Antibody Fv design against a Cytophagaceae ArsR/SmtB family metalloregulator

An arginine stood out in the target site, set in a loop between a histidine and a glutamate, just past a helix ending in a pair of acidic residues and that histidine. The target was a metalloregulator of the ArsR/SmtB transcription factor family from Cytophagaceae, and the binder was an antibody Fv. All structures and binding effects described here were predicted by computation, and none was measured at the bench.

Target sequence: MEDEKRVERAAYVLKAVAHPLRIKIIQMLDEHRELNVSTIYKNLNAEQSLISHHLINMRDKGILDIRRSGKNIYYFLVDNAMSEVITCIYKSKVLS

Starting design: VH: QVQLVESGPGRVKPSQTLSLTCTVSGDSISNSRREWNWIRQPAGKELEWIGRIRSSGKAKYNPSLKSRVTISVDRSKNEFSLTLNSVTAADTAVYFCGRDGPGNALLYWGQGTLVTVSS VL: AIQMTQSPSTLSASVGDRVTITCRASQDNDFKVAWYQQKPGKAPKLLIYDNDKLQSGVPTRFSGSGSGTEFTLTISSLQPDDFASYYCQQGSSILTFGRGTKVEIK

Here is the predicted structure of the unmutated complex.
């Protein structure tokens, strides 16, 4: 019964990262300690509003957090768990 | 208070391996958000970033040194280390360890240790 | 790789002078600059981060400015303790230092 909520939360978190742009964002934040929104959308060649939506969503779910510095908002990974999940998937034969 | 202390031999012969250890106190090497850095400075010359490592063991190196350098962590001793292979006189420098600070800056530095490469 | 061009390499100044040191990045990658002070035989000390944020415990006569590819460190009124070498640093995954500016007594 108590483990049922843990499984549901794990699925919720996995669904949150199951998007190509979110995977790319996580990989960038794993490479760099933190990045501001402009660096992320410029490097991904994507619209600011789209990237901001994904960043805010992942923050609200506890995957990312922020540091404020003046007008800049810097995103960073809360821990290395999601980046390690992505790495494991990339090593899997399912990616042929 | 966070403190970093470099230790290792002060002299290394050419073609041999330079090995240094940084002992950390006042912070944990296991902190997943921290990055642990090595930097060097030849006498009267520029600072050169060598590389950094995270608690996971994931490292990043200066491309100019990547083929010769290894950085590792020892969580049980709260230490991280530098290995630089095939040294020459050009590797003579003061070597510093460093911990990340705000932004992409390095806030805490060790006092530095001079390593001389000579026969 | 990003190169940081720092100028001047040496600067002669008197106590009370306004000192400006410039650092230019080889390309605009949106990464912020840090500034360090280093005295002989000592480790560098962080002065400024995120281009213009003063590190705790650093005197207010130090200030940073700039964006894009050009960044400056200013000392509004040079003090005897400020004769030292100064370095800029940029980067995120790979860190790059400028070549340094030595501030000497005139």
């Amino acid at each position: 019964m108590e483990d049922e909520k843990r499984v549901e939360r794990a699925a919720y978190v996995l669904k949150a990262v199951a998007h190509p742009l979110r995977i790319k964002i996580i990989q960038m934040l794993d490479e760099h300690r933190e990045l501001n929104v402009s660096t992320i959308y410029k490097n991904l060649n994507a619209e600011q509003s789209l990237i901001s939506h994904h960043l805010i969503n992942m923050r609200d779910k506890g995957i990312l957090d922020i540091r404020r510095s003046g007008k800049n908002i810097y995103y960073f990974l809360v821990d290395n768990a999601m980046s390690e999940v992505i790495t494991c998937i990339y090593k899997s034969k399912v990616l042929s | 208070q966070v403190q970093l202390v470099e230790s290792g031999p002060g002299r290394v012969k050419p073609s041999q391996t330079l090995s240094l250890t940084c002992t950390v106190s006042g912070d944990s090497i296991s902190n997943s958000r921290r990055e642990w850095n090595w930097i060097r400075q030849p006498a009267g010359k520029e600072l050169e970033w060598i590389g950094r490592i995270r608690s996971s063991g994931k490292a990043k190196y200066n491309p100019s040194l990547k083929s010769r350098v290894t950085i590792s962590v020892d969580r049980s001793k709260n230490e991280f280390s530098l290995t630089l292979n095939s040294v020459t006189a050009a590797d003579t420098a003061v070597y510093f360890c460093g911990r990340d600070g705000p932004g992409n800056a390095l806030l805490y530095w060790g006092q530095g240790t001079l390593v001389t490469v000579s026969s | 790789a990003i190169q940081m061009t720092q100028s001047p390499s040496t600067l002669s100044a008197s106590v009370g002078d306004r000192v400006t040191i410039t650092c230019r990045a080889s390309q605009d990658n949106d990464f912020k600059v840090a500034w360090y002070q280093q005295k002989p035989g000592k480790a560098p000390k962080l002065l400024i981060y995120d281009n213009d944020k003063l590190q705790s415990g650093v005197p207010t006569r130090f200030s940073g400015s700039g964006s894009g590819t050009e960044f400056t460190l200013t000392i509004s009124s040079l003090q005897p303790d400020d004769f030292a070498s100064y370095y800029c640093q940029q980067g995120s995954s790979i860190l790059t230092f400028g070549r340094g500016t030595k501030v000497e007594i005139k």

Residues were numbered sequentially along each chain, not by an antibody scheme. Binder residues carry the prefix VH or VL, so VH Arg33 is distinct from the loop arginine, target Arg33. Each variant was compared with the parent sequence, meaning the best design up to that point.

Variant 1. VL Asp50Trp and VL Lys53Asn were made together in CDR-L2. VL Asp50 had formed a salt bridge with target Arg67 and a hydrogen bond to target Ser69, despite lying near the like charge of target Glu34. VL Lys53 had only grazed target Ser69 and Gly70. The pair was predicted to impair binding severely and was dropped. The variant could not be placed reliably on the target, so its contacts were unknown. Replacing a small, charge-paired side chain with a bulky ring was a plausible cause, although neither substitution was tested alone.

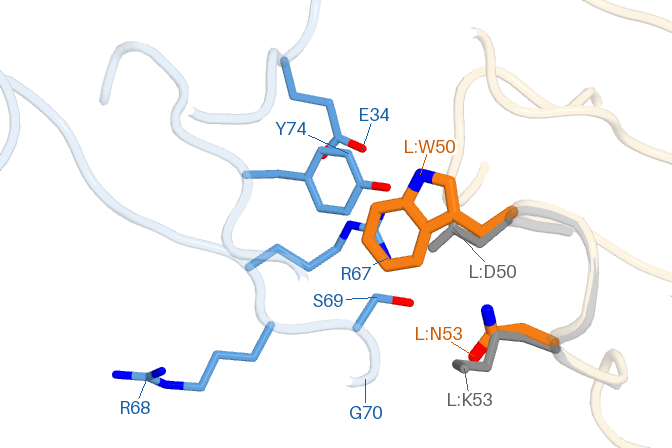
VL Asp50Trp and VL Lys53Asn laid onto the parent's pose, with old side chains in gray, new ones in orange, and target Glu34, Arg67, Arg68, Ser69, Gly70 and Tyr74 in blue. Each close-up shows one of several predicted models, with close polar atoms joined by dashes; the text goes by what most predictions agree on, which may be fewer bonds.

Variant 2. VH Arg33Leu replaced a CDR-H1 arginine that had rested against target Phe76, close to the positive charge of target Arg33. It was expected to hurt binding and was not kept. The leucine lay against target Phe76 and Val78, while VL Phe31 lost its contact with target Leu35. That distant loss may have mattered, since the local contacts did not explain the result.

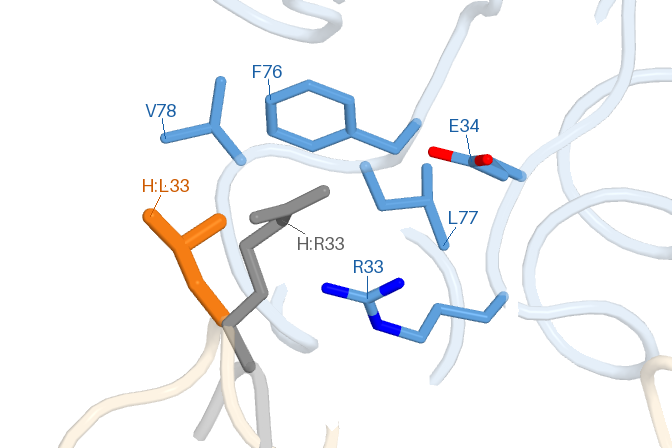
VH Arg33Leu with target Arg33, Glu34, Phe76, Leu77 and Val78.

Variant 3. VH Glu35Phe changed a CDR-H1 glutamate that had leaned on target Arg33 without forming a salt bridge. This substitution was predicted to improve binding and entered the parent sequence. The phenylalanine covered both target His32 and Arg33. In CDR-H2, VH Arg54 and VH Ser55 gained hydrogen bonds to target Asn80, and VH Lys58 gained one to target Thr87. An aromatic ring can stack against the flat groups of histidine and arginine, which probably suited this spot better than an unpaired acid.

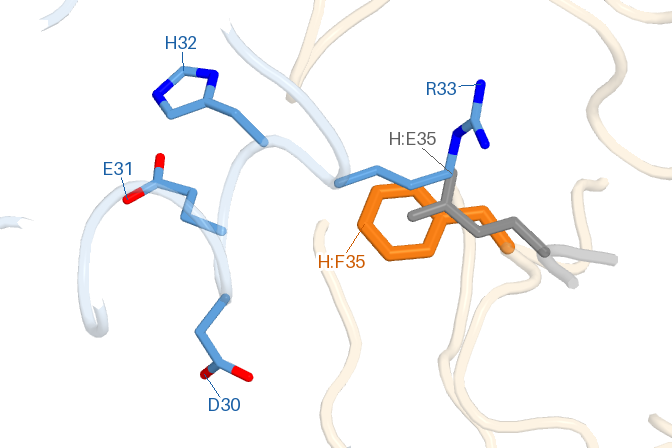
VH Glu35Phe with target Asp30, Glu31, His32 and Arg33.

Variant 4. VL Asp30Ala shortened a CDR-L1 aspartate that, in the new parent, had made only marginal contact with target Ser38 and Thr39. Binding was predicted to be strongly impaired, and the aspartate stayed. The alanine sat against target Thr39 and hydrogen-bonded to it through the backbone. A few contacts appeared elsewhere, but the bonds from VH Ser55 to target Asn80 and from VH Lys58 to target Thr87 disappeared. The aspartate may have helped orient the whole Fv, as its own sparse contacts could not account for so large an effect.

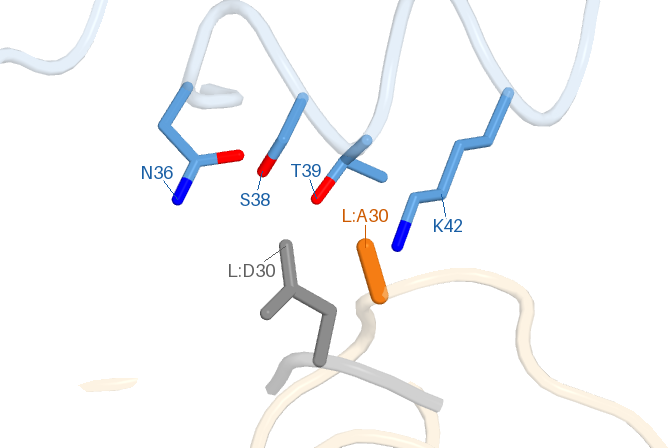
VL Asp30Ala with target Asn36, Ser38, Thr39 and Lys42.

Variant 5. VH Gly103Gln added a side chain in CDR-H3, where the glycine had skimmed target Arg33, Glu34 and Arg67. The addition was expected to hurt and was set aside. The glutamine hydrogen-bonded to target Glu34 and reached target Tyr74, but CDR-H1 lost packing contacts, including that of VH Phe35 with target His32. Making room for a long side chain apparently shifted the neighboring loop.

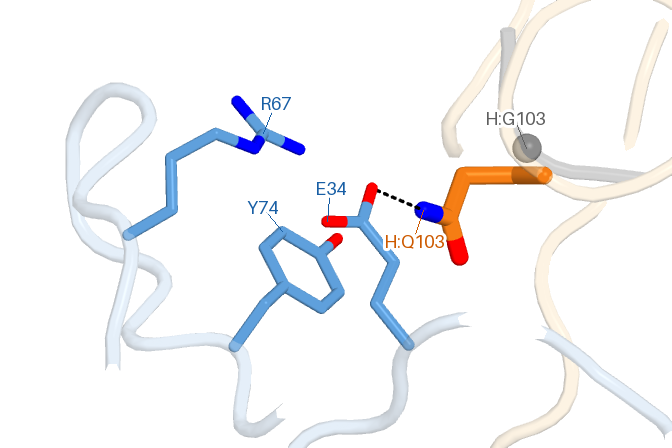
VH Gly103Gln, with the parent binder laid onto the variant's pose, beside target Glu34, Arg67 and Tyr74.

Variant 6. VH Arg34His altered a CDR-H1 arginine whose positive charge had sat near that of target Arg33. It was expected to help binding and was carried forward with VH Glu35Phe. The histidine formed a hydrogen bond to target Arg33. New contacts also joined VH Ser32 to target Asn80, VH Arg54 to the backbone of target Leu29, and VH Ser56 to target Glu84. Histidine is mostly neutral and can accept a hydrogen bond, so it likely turned a repulsion into an attraction.

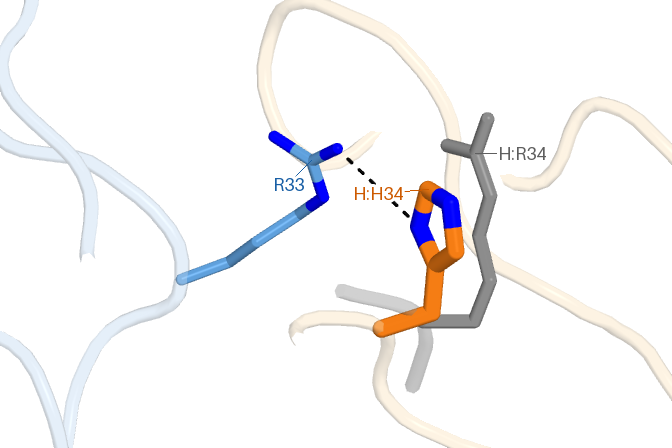
VH Arg34His with target Arg33.

Variant 7. VL Tyr49Phe removed the hydroxyl from a framework tyrosine at the edge of contact with target Arg67. Predicted binding was essentially unchanged, and the parent sequence stood. The phenylalanine touched target Arg67 just as lightly, suggesting that the hydroxyl had contributed little.

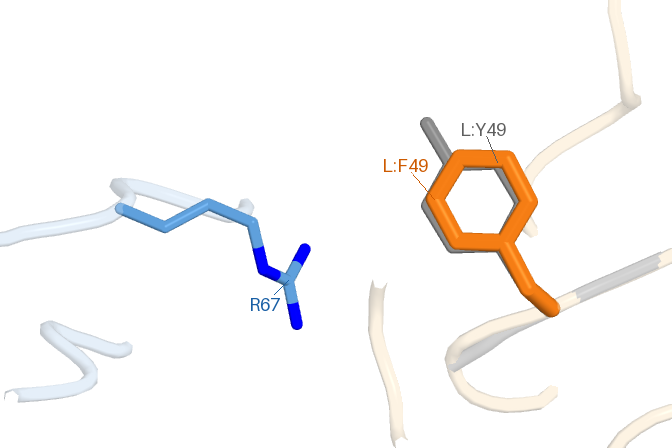
VL Tyr49Phe with target Arg67.

Variant 8. VH Arg33Thr was combined with VL Ser92Asp in CDR-L3. The arginine had lain on target Phe76 near target Arg33, and the serine had both packed against and hydrogen-bonded to target His32. Together they were predicted to impair binding, so neither was retained. The threonine hydrogen-bonded to target Arg33 and touched target Asp79, while the aspartate preserved the serine's contacts. However, CDR-H2 lost contacts with target Asn80, Glu84 and Thr87. Those losses, or an added negative charge near the acidic end of the target helix, could have been responsible, but the two substitutions could not be separated.

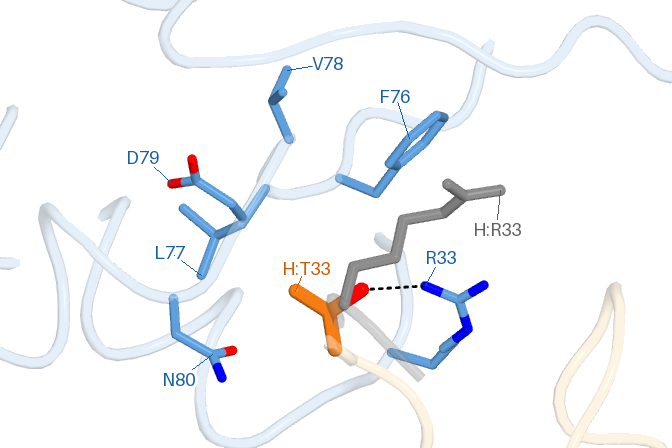
VH Arg33Thr with target Arg33, Phe76, Leu77, Val78, Asp79 and Asn80.

Variant 9. VH Arg33Gln put a neutral amide in place of the same arginine beside target Phe76 and Arg33. It was expected neither to help nor to hurt, and was not adopted. The glutamine lay against target Val78 and Asp79, and its backbone hydrogen-bonded to target Arg33. Removing the like charge was evidently not enough here, perhaps because the contact with target Phe76 went with it.

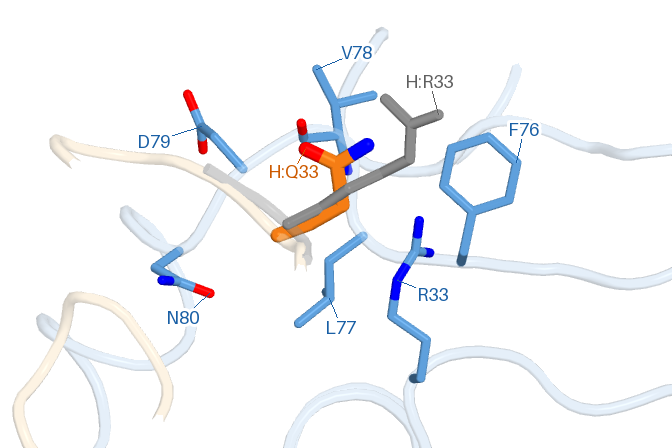
VH Arg33Gln with target Arg33, Phe76, Leu77, Val78, Asp79 and Asn80.

Variant 10. VH Arg33Asn was paired with VH Ser56Gly, changing both the arginine on target Phe76 and a CDR-H2 serine on target Glu84. Binding was predicted to stay about level, leaving the parent sequence in place. The asparagine hydrogen-bonded to target Arg33 and the backbone of target Leu77, and touched target Asp79. The glycine scarcely reached target Glu84, and VH Lys58 lost its links to target Asp30 and Thr87. Gains in one loop may have offset losses in the other.

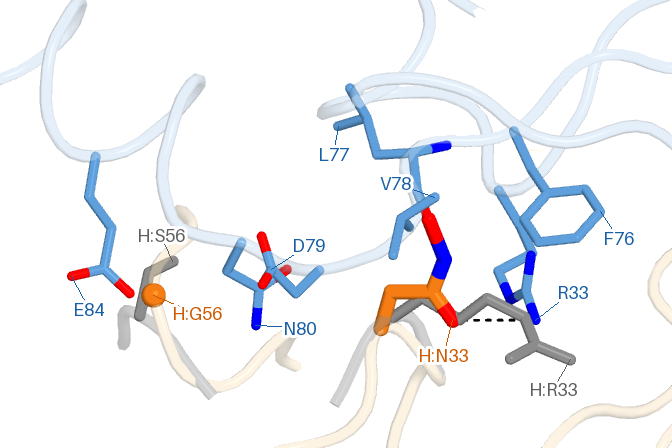
VH Arg33Asn and VH Ser56Gly with target Arg33, Phe76, Leu77, Val78, Asp79, Asn80 and Glu84.

Variant 11. VH Ser32Asp replaced a CDR-H1 serine whose backbone had hydrogen-bonded to target Asn80. The substitution was predicted to impair binding and was discarded. The aspartate bonded to both the side chain and backbone of target Asn80, but also pressed against target Asp79. A salt bridge between VH Arg75 and target Glu84 was lost as well. Repulsion between the two aspartates may have outweighed the extra hydrogen bonding.

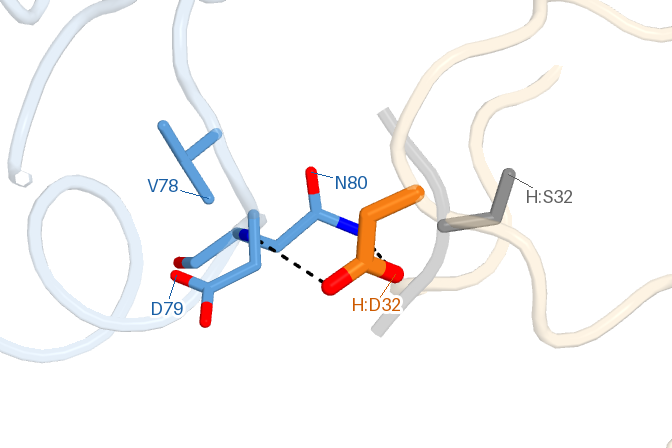
VH Ser32Asp with target Val78, Asp79 and Asn80.

Variant 12. VH Ser32Arg and VL Ser92Ala replaced serines that had hydrogen-bonded to target Asn80 and His32, respectively. This combination was expected to hurt, and both serines remained. The arginine spread over target Leu77, Asp79 and Asn80 and bonded to the last, while VH Arg54 and VH Ser55 lost their own bonds to that asparagine. The alanine hardly met target His32. Either crowding around target Asn80 or the missing VL hydroxyl could have explained the result.

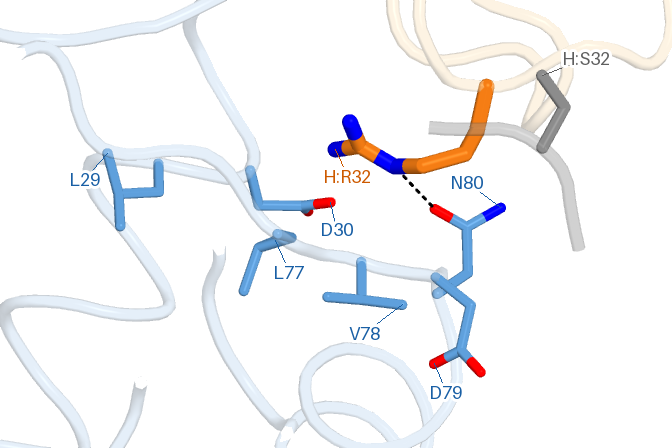
VH Ser32Arg with target Leu29, Asp30, Leu77, Val78, Asp79 and Asn80.

Variant 13. VH Ser56Ile enlarged the serine that had rested on target Glu84. Impaired binding was predicted, so the parent sequence was kept. The isoleucine contacted target Asn80 and Glu84, but VH Arg75 lost its salt bridge to the latter. The hydrogen bonds from VH Ser32 to target Asn80 and from VH Arg54 to target Leu29 also went, although CDR-H1 found other contacts. A branched hydrocarbon probably fitted poorly among these polar groups.

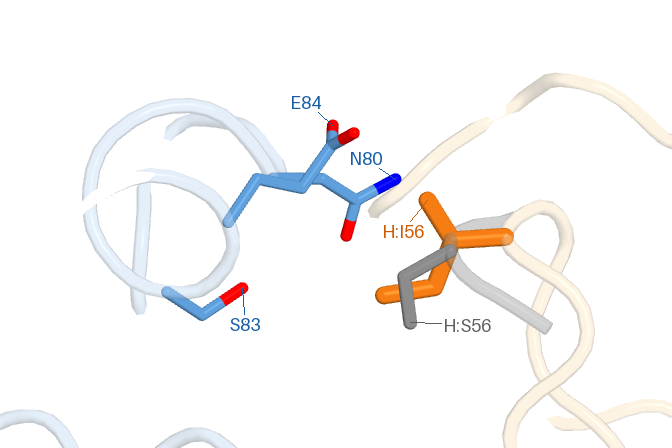
VH Ser56Ile with target Asn80, Ser83 and Glu84.

Variant 14. VH Gly103Ser changed the CDR-H3 glycine, whose backbone by then hydrogen-bonded to target Glu34. No appreciable effect on binding was predicted, and the glycine stayed. The serine's backbone bonded to target Arg33 instead, as did its neighbors VH Pro102 and VH Asn104. The proline also exchanged its packing against target Arg67 for a backbone hydrogen bond. The loop seemed able to accommodate a small side chain by trading contacts of similar worth.

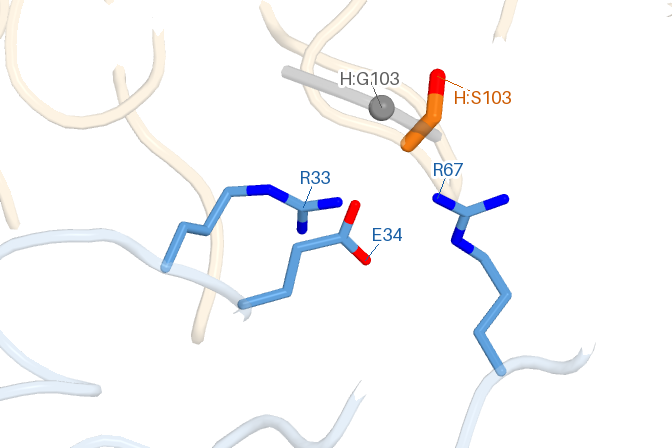
VH Gly103Ser with target Arg33, Glu34 and Arg67.

Variant 15. VH Arg33Leu was combined with VL Lys32Pro in CDR-L1. The arginine had still lain on target Phe76 near target Arg33, and the lysine had brushed target Asn72 and Tyr74. The pair was predicted to improve binding, and both were kept. The leucine packed against target Val78 and Asp79 and made a backbone hydrogen bond to target Arg33. The proline only grazed target Tyr74, but VL Asp30 gained a hydrogen bond to target Ser38, while VH contacts with target Leu29 and Glu84 were lost. Leucine alone had been expected to hurt in variant 2. The difference could have come from proline stiffening CDR-L1 or from the intervening substitutions at VH positions 34 and 35, so neither new residue could be credited alone.

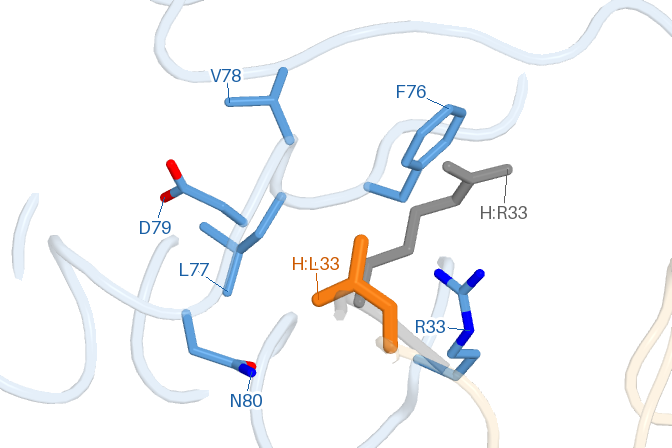
VH Arg33Leu with target Arg33, Phe76, Leu77, Val78, Asp79 and Asn80.

Variant 15 was the best design overall and was predicted to bind far better than the start, with a confidently modelled interface. It carried VH Arg33Leu, VH Arg34His, VH Glu35Phe and VL Lys32Pro.

Final design: VH: QVQLVESGPGRVKPSQTLSLTCTVSGDSISNSLHFWNWIRQPAGKELEWIGRIRSSGKAKYNPSLKSRVTISVDRSKNEFSLTLNSVTAADTAVYFCGRDGPGNALLYWGQGTLVTVSS VL: AIQMTQSPSTLSASVGDRVTITCRASQDNDFPVAWYQQKPGKAPKLLIYDNDKLQSGVPTRFSGSGSGTEFTLTISSLQPDDFASYYCQQGSSILTFGRGTKVEIK

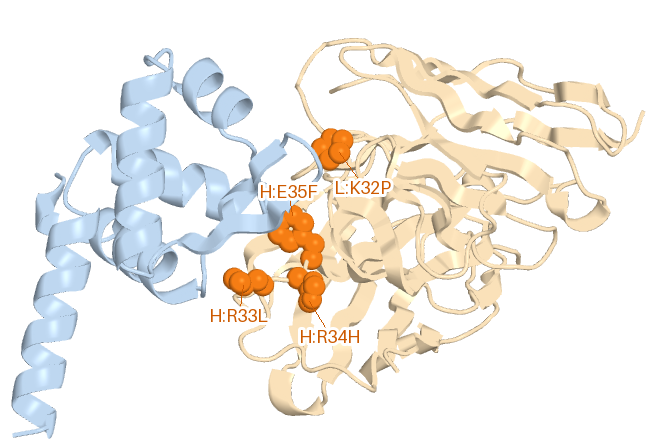
The whole final complex, with the target in pale blue, the binder in pale orange, and side chains that differ from the start as orange spheres.

The predictions favored a binder that enclosed target His32 and Arg33. This meant an aromatic ring at VH 35, a salt bridge from VH Asp100, and histidine in place of arginine at VH 34. The histidine's hydrogen bond was not among the final contacts, so relief of repulsion may have been its more lasting contribution. Leucine at VH 33 was favored only alongside the other three substitutions.

Around this center, the modelled interface relied on complementary charges and small polar groups. VH Arg54, VH Lys58 and VH Lys60 met target Asp30 and Glu31, though none was varied. VH Ser55 bonded to target Asn80, VL Ser92 and VL Ser93 lay against target His32, VL Asp50 paired with target Arg67, and VL Asp30 bonded to target Asn36 and Ser38.

The predictions favored keeping VH positions 32, 56 and 103 small. They weighed most heavily against alanine at VL 30 and against the combined replacement of VL Asp50 and VL Lys53 with tryptophan and asparagine. Extra contacts at a substituted residue often brought no predicted benefit when hydrogen bonds or packing were lost elsewhere.